The starting design is an 87-residue minibinder that lays its third helix across a DUF6869 domain-containing protein from Xanthomonadaceae, with further contacts from its other helices and a loop near its C terminus.

Target sequence: MEDSIDIETWANAFIELHSIEQEIDTDHPLWWAVERTFHGLRRDDAEDLWDFVLFVLGRRPNENVLSCLAAGPLEDLIAYDGKYFIDRIELLVLHDPAFKHLLGGVWQNQTPSDIWSRVEQCRGAAW

Starting design: SPGLDAVRKYLKENATAEGVFDFIKFLARQKNYLFELFKADPEDEDVYDALVFVRAALFLAVNFMIKNGLETEETKKHKGHPYHVNV

In silico complex, binder last:
Amino acid sequence: MEDSIDIETWANAFIELHSIEQEIDTDHPLWWAVERTFHGLRRDDAEDLWDFVLFVLGRRPNENVLSCLAAGPLEDLIAYDGKYFIDRIELLVLHDPAFKHLLGGVWQNQTPSDIWSRVEQCRGAAW
Amino acid sequence: SPGLDAVRKYLKENATAEGVFDFIKFLARQKNYLFELFKADPEDEDVYDALVFVRAALFLAVNFMIKNGLETEETKKHKGHPYHVNV
């Protein structure tokens, strides 16, 4: 499932699934795209999840997709792997207004305070 | 999966705002505990699988809460994201 499905296909499925208000469960044909986002804890999977976040953002999807992207995958990367991504996050914010906006949807949750301080200093308005 | 099917069944059988929110809080505590175990031993496949399962169960529970109008005043402060719970 995971290795044979490229990032672009995964991003398109996530966008399709979250572009409308609907109840989502394991019977949904695109459930796999949500489930795959929960596997981003290991280093190799986290890099794929990072690429996934950027692909989805680059498609300029609707507000509901962006909310799910921020609150789910991006927040997970920051909370669980923030040490590995915070430098990239800070650099992206300098050059990508869409990413800066996206960070506004991320909550601290379990993010260590040193990482969270850096996120807060570089992000836009919280939304 | 049989485990997530059981979660779906439990949610339907306990479809009240209090019941679903209590379940969400329970799952969130399990997620936090499993994350600590995962940090201590990232190679433990059983812990990893359990953590993935609990994350999926949380998604299902929050999604169920929102789509079935089972939010409380406390939970309505969210934008209705299936990934967020303020517990």

Along the third helix, binder Val52, Ala56 and Phe59 cover a largely aromatic patch around target Trp31 and Phe38. The first helix faces the target's acidic loop, Glu21 to Asp27, while binder Tyr83 and His84 reach toward target Ala71. All structures here are computed, and every effect on binding is a prediction from a model's assessment of the interface, not a measurement. Each round alters the current lead, the best design so far, which is initially the starting design.

The first round introduces p.Phe38Met/p.Tyr83Thr. Binder Phe38, in the second helix, rests on target Leu41, and binder Tyr83 lies among target His18, Phe38, Cys68, Ala71 and Gly72. The pair underperforms the start in silico and is dropped. Methionine reaches target Leu41 and Tyr80, but threonine offers only a hydrogen bond to the backbone of target Ala71. Lost ring packing is the likely cost, although the two changes are not separated.

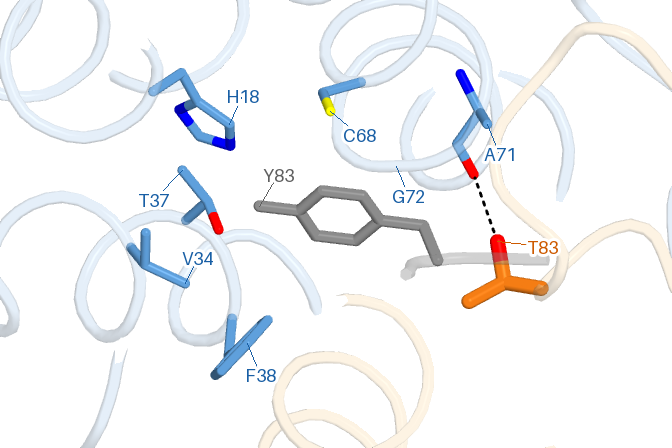
The p.Tyr83Thr change, with the old side chain gray, the new one orange, and target residues including His18, Phe38 and Ala71 blue. Dashes in these pictures mark polar contacts in a single prediction; the discussion ignores those that don't recur across predictions.

Round two makes p.Phe64Lys in the third helix, where the phenylalanine only grazes target Glu23. In silico the variant matches the current lead, which stays. Lysine forms a salt bridge with that glutamate, but the cost of stripping water from both charges may cancel the benefit.

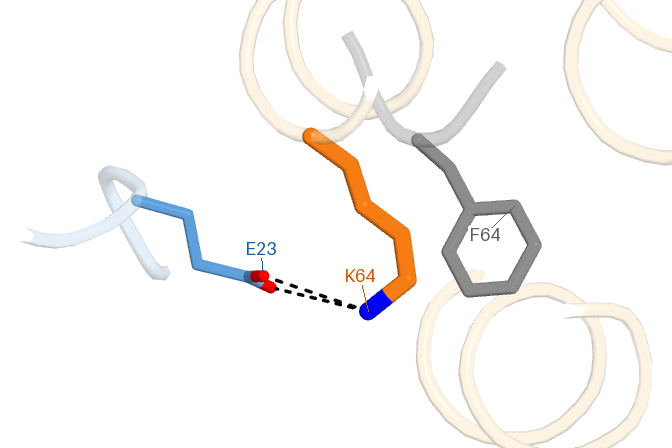
The p.Phe64Lys change beside target Glu23.

In round three, p.Arg8His/p.Phe59Tyr alters two helices. Binder Arg8 pairs with target Asp25 and Asp27 and hydrogen bonds to Thr26, while binder Phe59 contacts target His18, Ile24, Trp31, Val34 and Phe38. Computed performance is about unchanged, and neither change is kept. Histidine bonds to target Glu23 and leans on Asp25; tyrosine bonds to target His18 and preserves the other ring contacts, which may explain the tolerance.

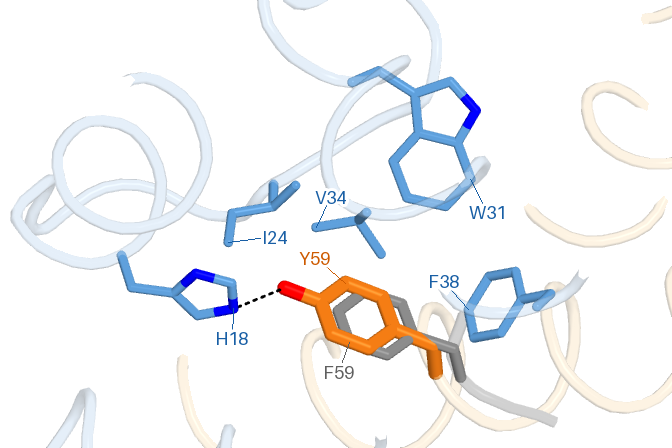
The p.Phe59Tyr change among target His18, Ile24, Trp31, Val34 and Phe38.

Round four revisits the phenylalanine that skims target Glu23, using p.Phe64Leu. This variant is on a par with the current lead in silico and is set aside. Leucine makes equally little contact, suggesting that the ring contributes little here.

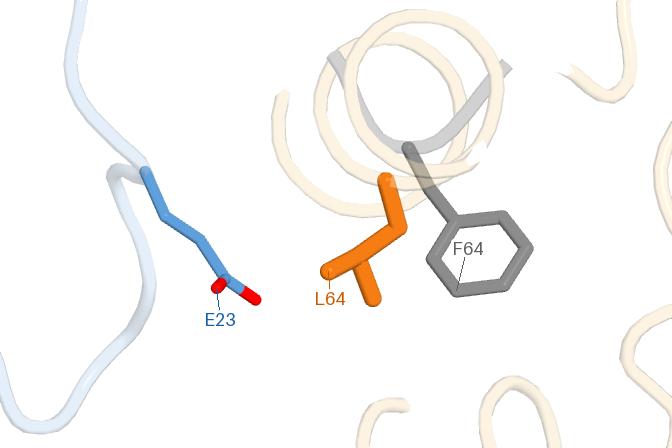
The p.Phe64Leu change next to target Glu23.

Round five combines p.Arg8Ser/p.His84Arg. The original arginine engages target Asp25, Thr26 and Asp27; the histidine sits against target Ala71 and Trp107 and hydrogen bonds to Glu75. The variant outperforms the start in silico and becomes the current lead. Binder Arg84 retains the packing, forms a salt bridge with target Glu75 and bonds to the backbone of target Gly105, plausibly helped by its length and charge. Binder Ser8 hardly meets the acidic loop, but binder Asp5 and Lys12 now engage it. This round alone cannot divide the credit.

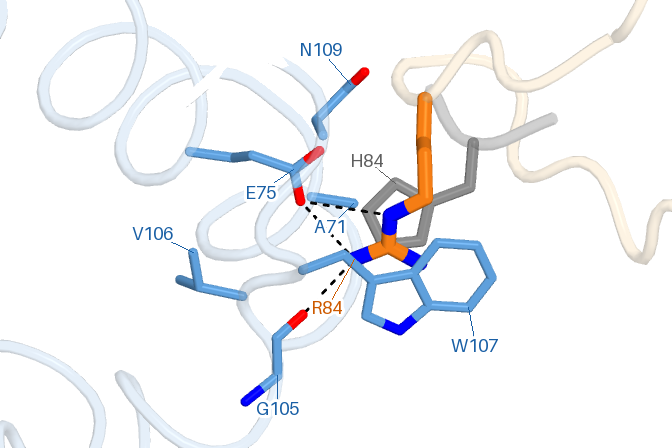
The p.His84Arg change with target Ala71, Glu75, Gly105 and Trp107.

Round six applies p.Ser8Arg, reverting the serine that lightly brushes target Asp25 and Thr26. The reversion underperforms in silico, so serine stays and evidently contributes in this background. Arginine regains its bonds to target Thr26 and Asp27, while binder Asp5 and Lys12 lose theirs to target Thr26 and Asp25, respectively. It may compete with its neighbours for the same loop.

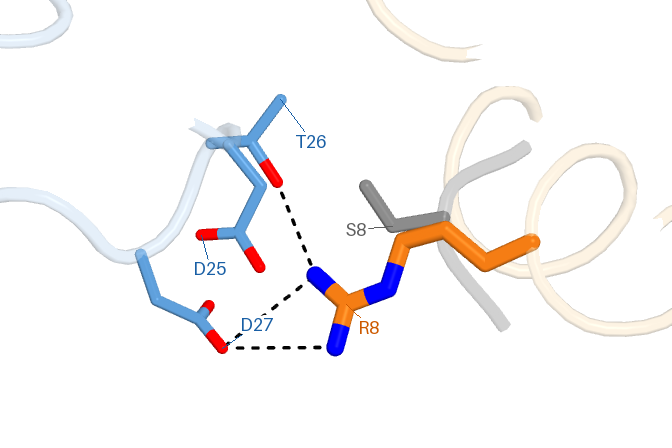
The p.Ser8Arg change facing target Asp25, Thr26 and Asp27.

In round seven, p.Leu60Ile replaces a third-helix leucine lying against target Asp25, Thr26 and Trp31. The result is an in silico tie, and leucine is retained. Isoleucine keeps only the tryptophan contact, perhaps the one that matters most to a nonpolar side chain.

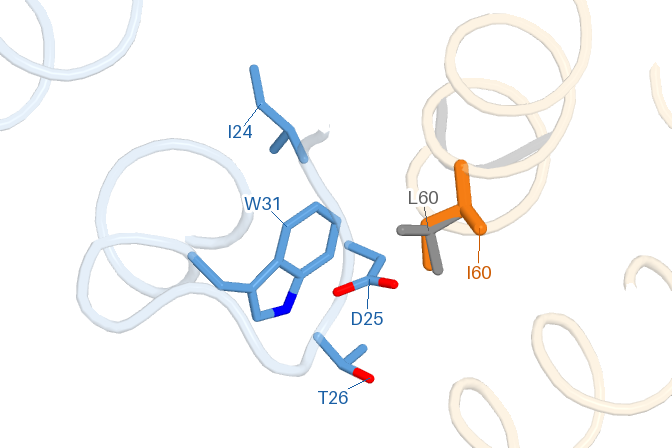
The p.Leu60Ile change near target Ile24, Asp25, Thr26 and Trp31.

Round eight tests p.Lys67Trp near the end of the third helix, where lysine lies along target Gln22 and Glu23. It performs comparably in silico and is not adopted. Tryptophan adds contact with target Glu21 and a bond to the Gln22 backbone, but binder Phe38 and Arg55 lose contact with target Leu41, possibly offsetting the gain.

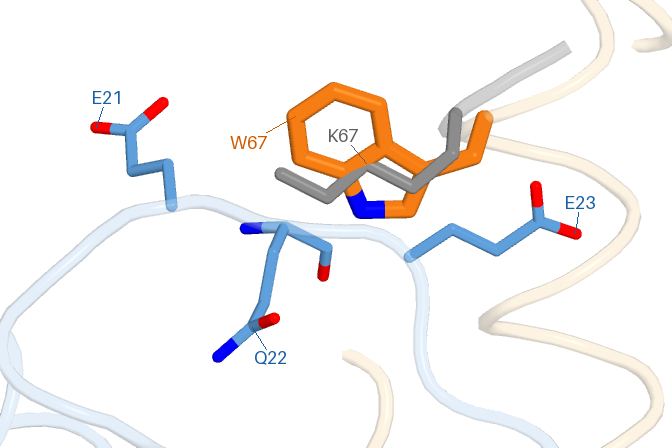
The p.Lys67Trp change alongside target Glu21, Gln22 and Glu23.

Round nine tests p.Lys67Met on the same lysine, still against target Gln22 and Glu23. Methionine outperforms it in silico and is carried forward. It spans target Glu21 to Glu23, and binder Asn63 gains a bond to the backbone of target Gln22. A flexible, uncharged chain may let the helix settle against this loop more readily than lysine or bulky tryptophan does.

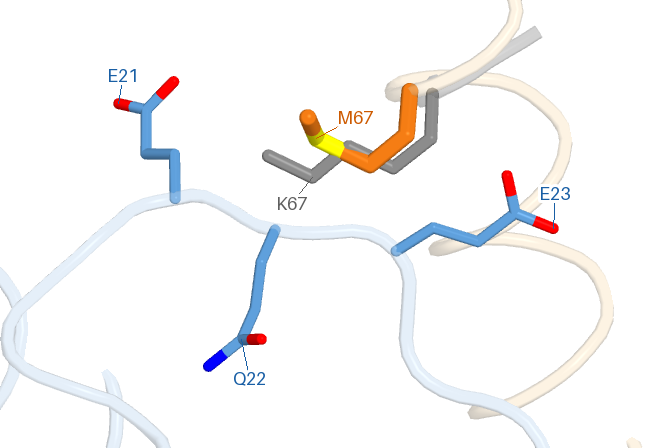
The p.Lys67Met change alongside target Glu21, Gln22 and Glu23.

Round ten brings p.Asn68Gly/p.Tyr83Ala. The third-helix asparagine hydrogen bonds to target Glu23, and the tyrosine fills a pocket that includes target Phe14, Val34 and Phe38 while bonding to His18. In silico, the pair underperforms the current lead and is discarded. Glycine scarcely reaches the glutamate, and alanine has no stable target contact. The emptied pocket is a plausible cause, though glycine may also loosen the helix.

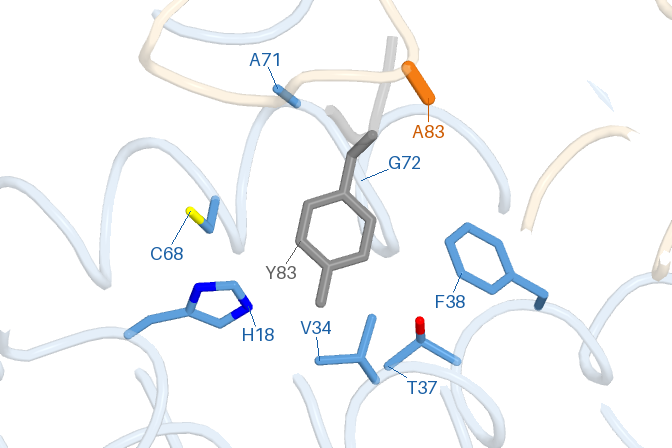
The p.Tyr83Ala change amid target His18, Val34, Phe38, Cys68 and Ala71.

In round eleven, p.Met67Arg/p.Tyr83Val replaces the methionine on target Glu21 to Glu23 and the tyrosine in the pocket by target His18. This combination underperforms by a wide margin in silico and is not kept. Arginine bonds to the backbone of target His18, Ile20 and Gln22, valine finds no lasting partner, and binder Val52 and Leu60 lose some packing. A vacant pocket and a shifted helix could both contribute.

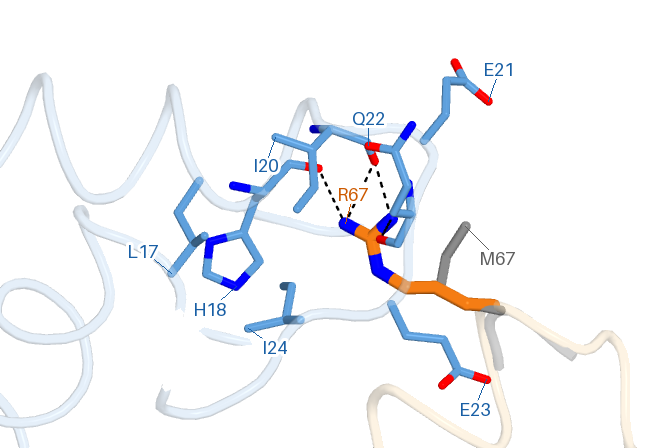
The p.Met67Arg change near target His18, Ile20, Gln22 and Ile24, with the old binder overlaid on the new pose.

Round twelve makes p.Gly80Leu at a binder loop position with no consistent target contact. The variant outperforms the current lead in silico and takes its place. Leucine likewise stays clear of the target, and the only added contact is between binder Tyr83 and target Thr37. The contacts do not readily explain the gain, though replacing glycine may restrain the loop.

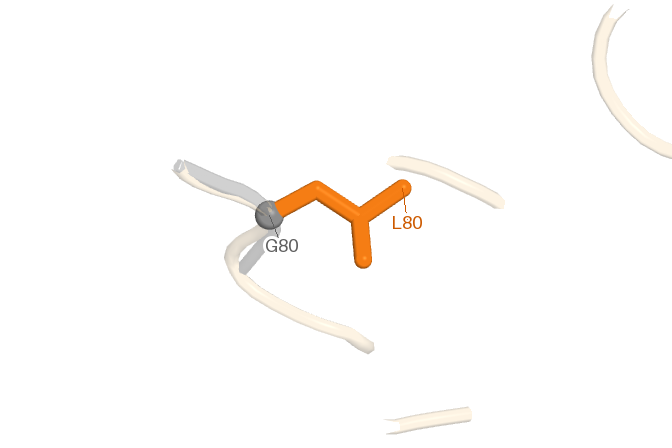
The p.Gly80Leu change, with no target residue close enough to draw.

With p.Ala56Trp, round thirteen enlarges a third-helix residue touching target Trp31 and Phe38. The two designs finish level in silico, so alanine remains. Tryptophan extends to target Glu35 and His39, but binder Val52 loses its contact with target Phe38. The extra bulk seems to redistribute packing without improving it.

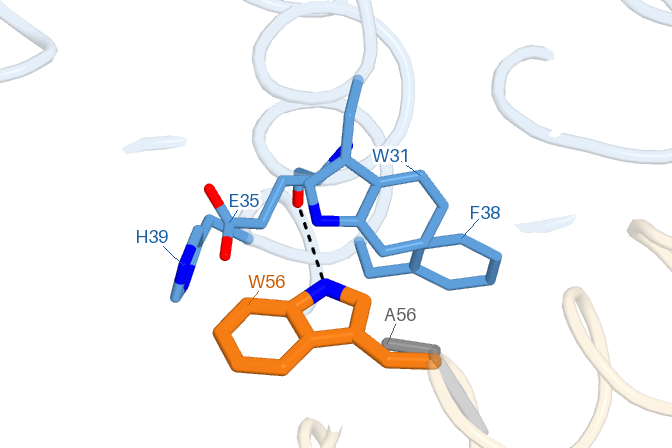
The p.Ala56Trp change against target Trp31, Glu35, Phe38 and His39.

Round fourteen reverses a first-helix charge with p.Lys12Asp, at a lysine paired with target Asp25. There is little difference in silico, and the current lead stands. Aspartate gives up the salt bridge and sits near the like charge of target Glu23, so charge at this position appears to matter little, perhaps because water screens it.

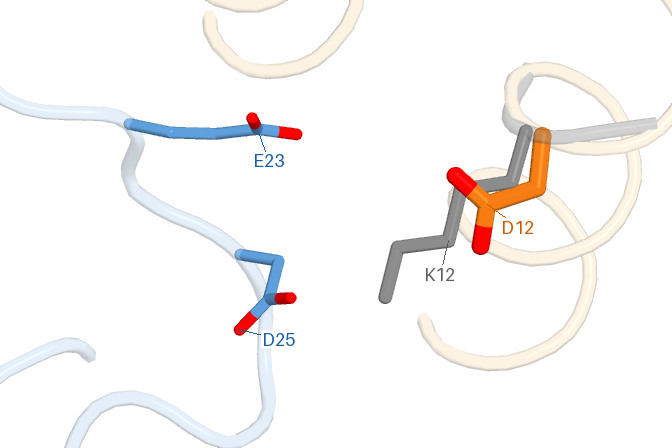
The p.Lys12Asp change opposite target Glu23 and Asp25.

Round fifteen joins p.Arg55Lys/p.His81Phe. The third-helix arginine rests on target Phe38 and pairs with Asp76; the loop histidine bonds to target Ser67 and touches Cys68 and Ala71. The variant keeps pace with the current lead in silico without replacing it. Lysine preserves the salt bridge, and phenylalanine covers the histidine's partners without the hydrogen bond. Both seem to be adequate substitutes, although opposing effects could be hidden.

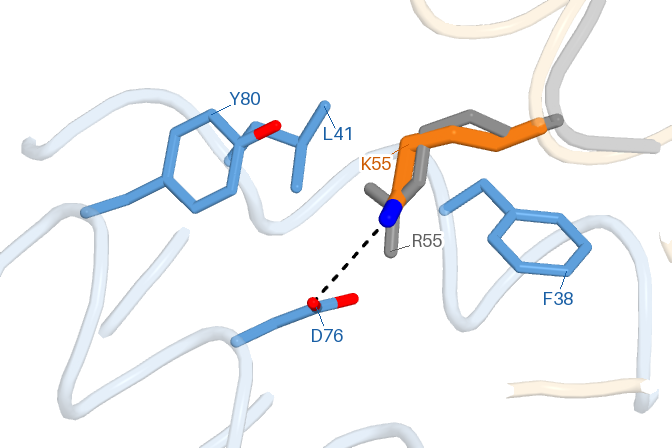
The p.Arg55Lys change in the paired variant, with target Phe38, Leu41, Asp76 and Tyr80.

Round sixteen isolates p.Arg55Lys, at the arginine contacting target Phe38 and Asp76. It too ties in silico and is left out. Lysine holds both contacts and adds target Leu41, suggesting that either long, positive side chain can serve the aspartate.

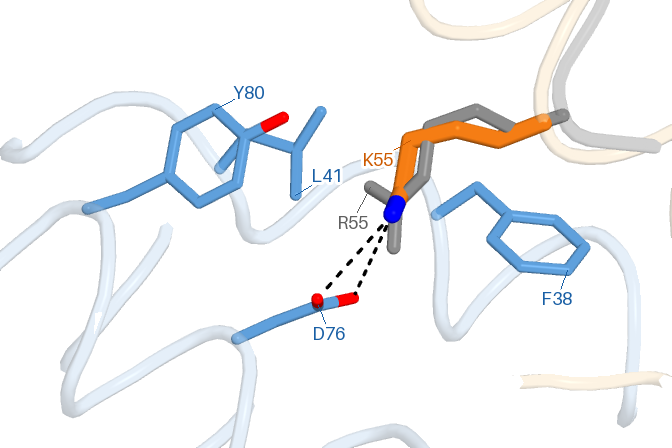
The p.Arg55Lys change alone, with target Phe38, Leu41, Asp76 and Tyr80.

In round seventeen, p.Ser8Lys/p.Asp46Glu alters the serine at the fringe of target Asp25 and Thr26 and a third-helix aspartate with no regular target partner. Performance in silico is similar, and neither change is taken up. Glutamate stays unengaged, while lysine bonds to target Thr26 and pairs with Asp27. Unlike arginine, it leaves the contacts of binder Asp5 and Lys12 intact, which may be why it is tolerated.

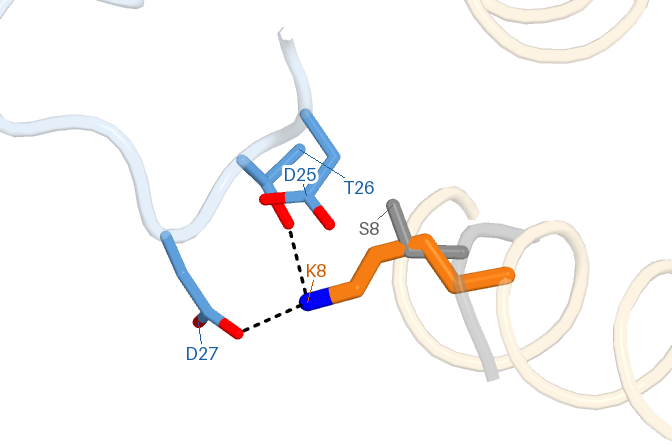
The p.Ser8Lys change facing target Asp25, Thr26 and Asp27.

Round eighteen introduces p.Asn63Tyr/p.Tyr83Met. The third-helix asparagine bonds to the backbone of target Gln22 and Ile24, and the loop tyrosine occupies its pocket by target His18. The pair underperforms heavily in silico and is rejected. Binder Tyr63 keeps only the first backbone bond, while binder Met83 retains part of the pocket but misses target His18, Val34 and Thr37. Nonpolar filling alone may be insufficient, but either change could drive the decline.

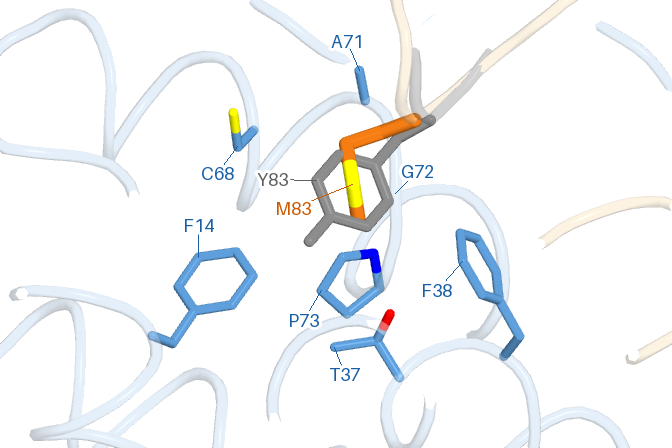
The p.Tyr83Met change among target Phe14, Phe38, Cys68, Ala71 and Gly72.

Round nineteen applies p.Glu43Gln/p.Asp44Ser to two acidic binder loop residues in marginal contact with target Arg42. The variant is about equivalent in silico, leaving the current lead in place. Glutamine remains peripheral, and serine bonds to that arginine through its own backbone, so the two charges appear dispensable.

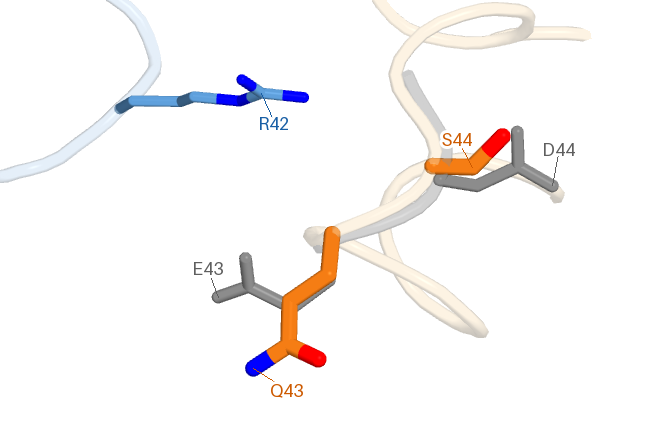
The p.Glu43Gln/p.Asp44Ser changes beside target Arg42.

The best design overall is the one from round twelve, carrying p.Arg8Ser/p.Lys67Met/p.Gly80Leu/p.His84Arg. It far outperforms the start in silico, and its interface is predicted with confidence.

Final design: SPGLDAVSKYLKENATAEGVFDFIKFLARQKNYLFELFKADPEDEDVYDALVFVRAALFLAVNFMIMNGLETEETKKHKLHPYRVNV

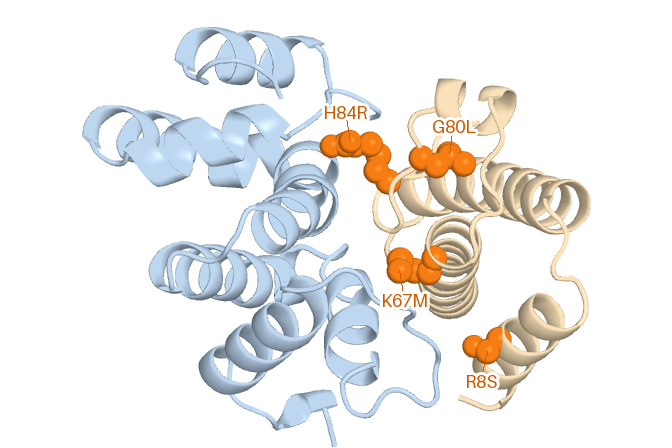
The final complex, with the target pale blue, the binder pale orange and side chains that differ from the start as orange spheres.

For this target, the predictions favor a helix with a nonpolar face, formed by binder Val52, Ala56, Phe59 and Leu60, over target Trp31 and Phe38. Beside it they favor binder Tyr83, whose ring fills a pocket and whose hydroxyl can bond to target His18. Every variant lacking that tyrosine underperforms in silico, although each carries a second change. The preferred design also answers target Asp76 with a positive side chain at binder position 55, and target Glu75 with binder Arg84, whose separate contribution is untested.

Along the target's acidic loop, the predictions favor a small serine over arginine at binder position 8 and a flexible methionine at 67, with binder Asn63 retained to bond the target backbone. They also prefer leucine to glycine at binder position 80, outside the direct interface. Added bulk at binder position 56 and a new salt bridge from position 64 bring no predicted gain in binding. The main things to avoid are shrinking binder Tyr83, restoring binder Arg8, and assuming that more contacts must mean a better computed interface.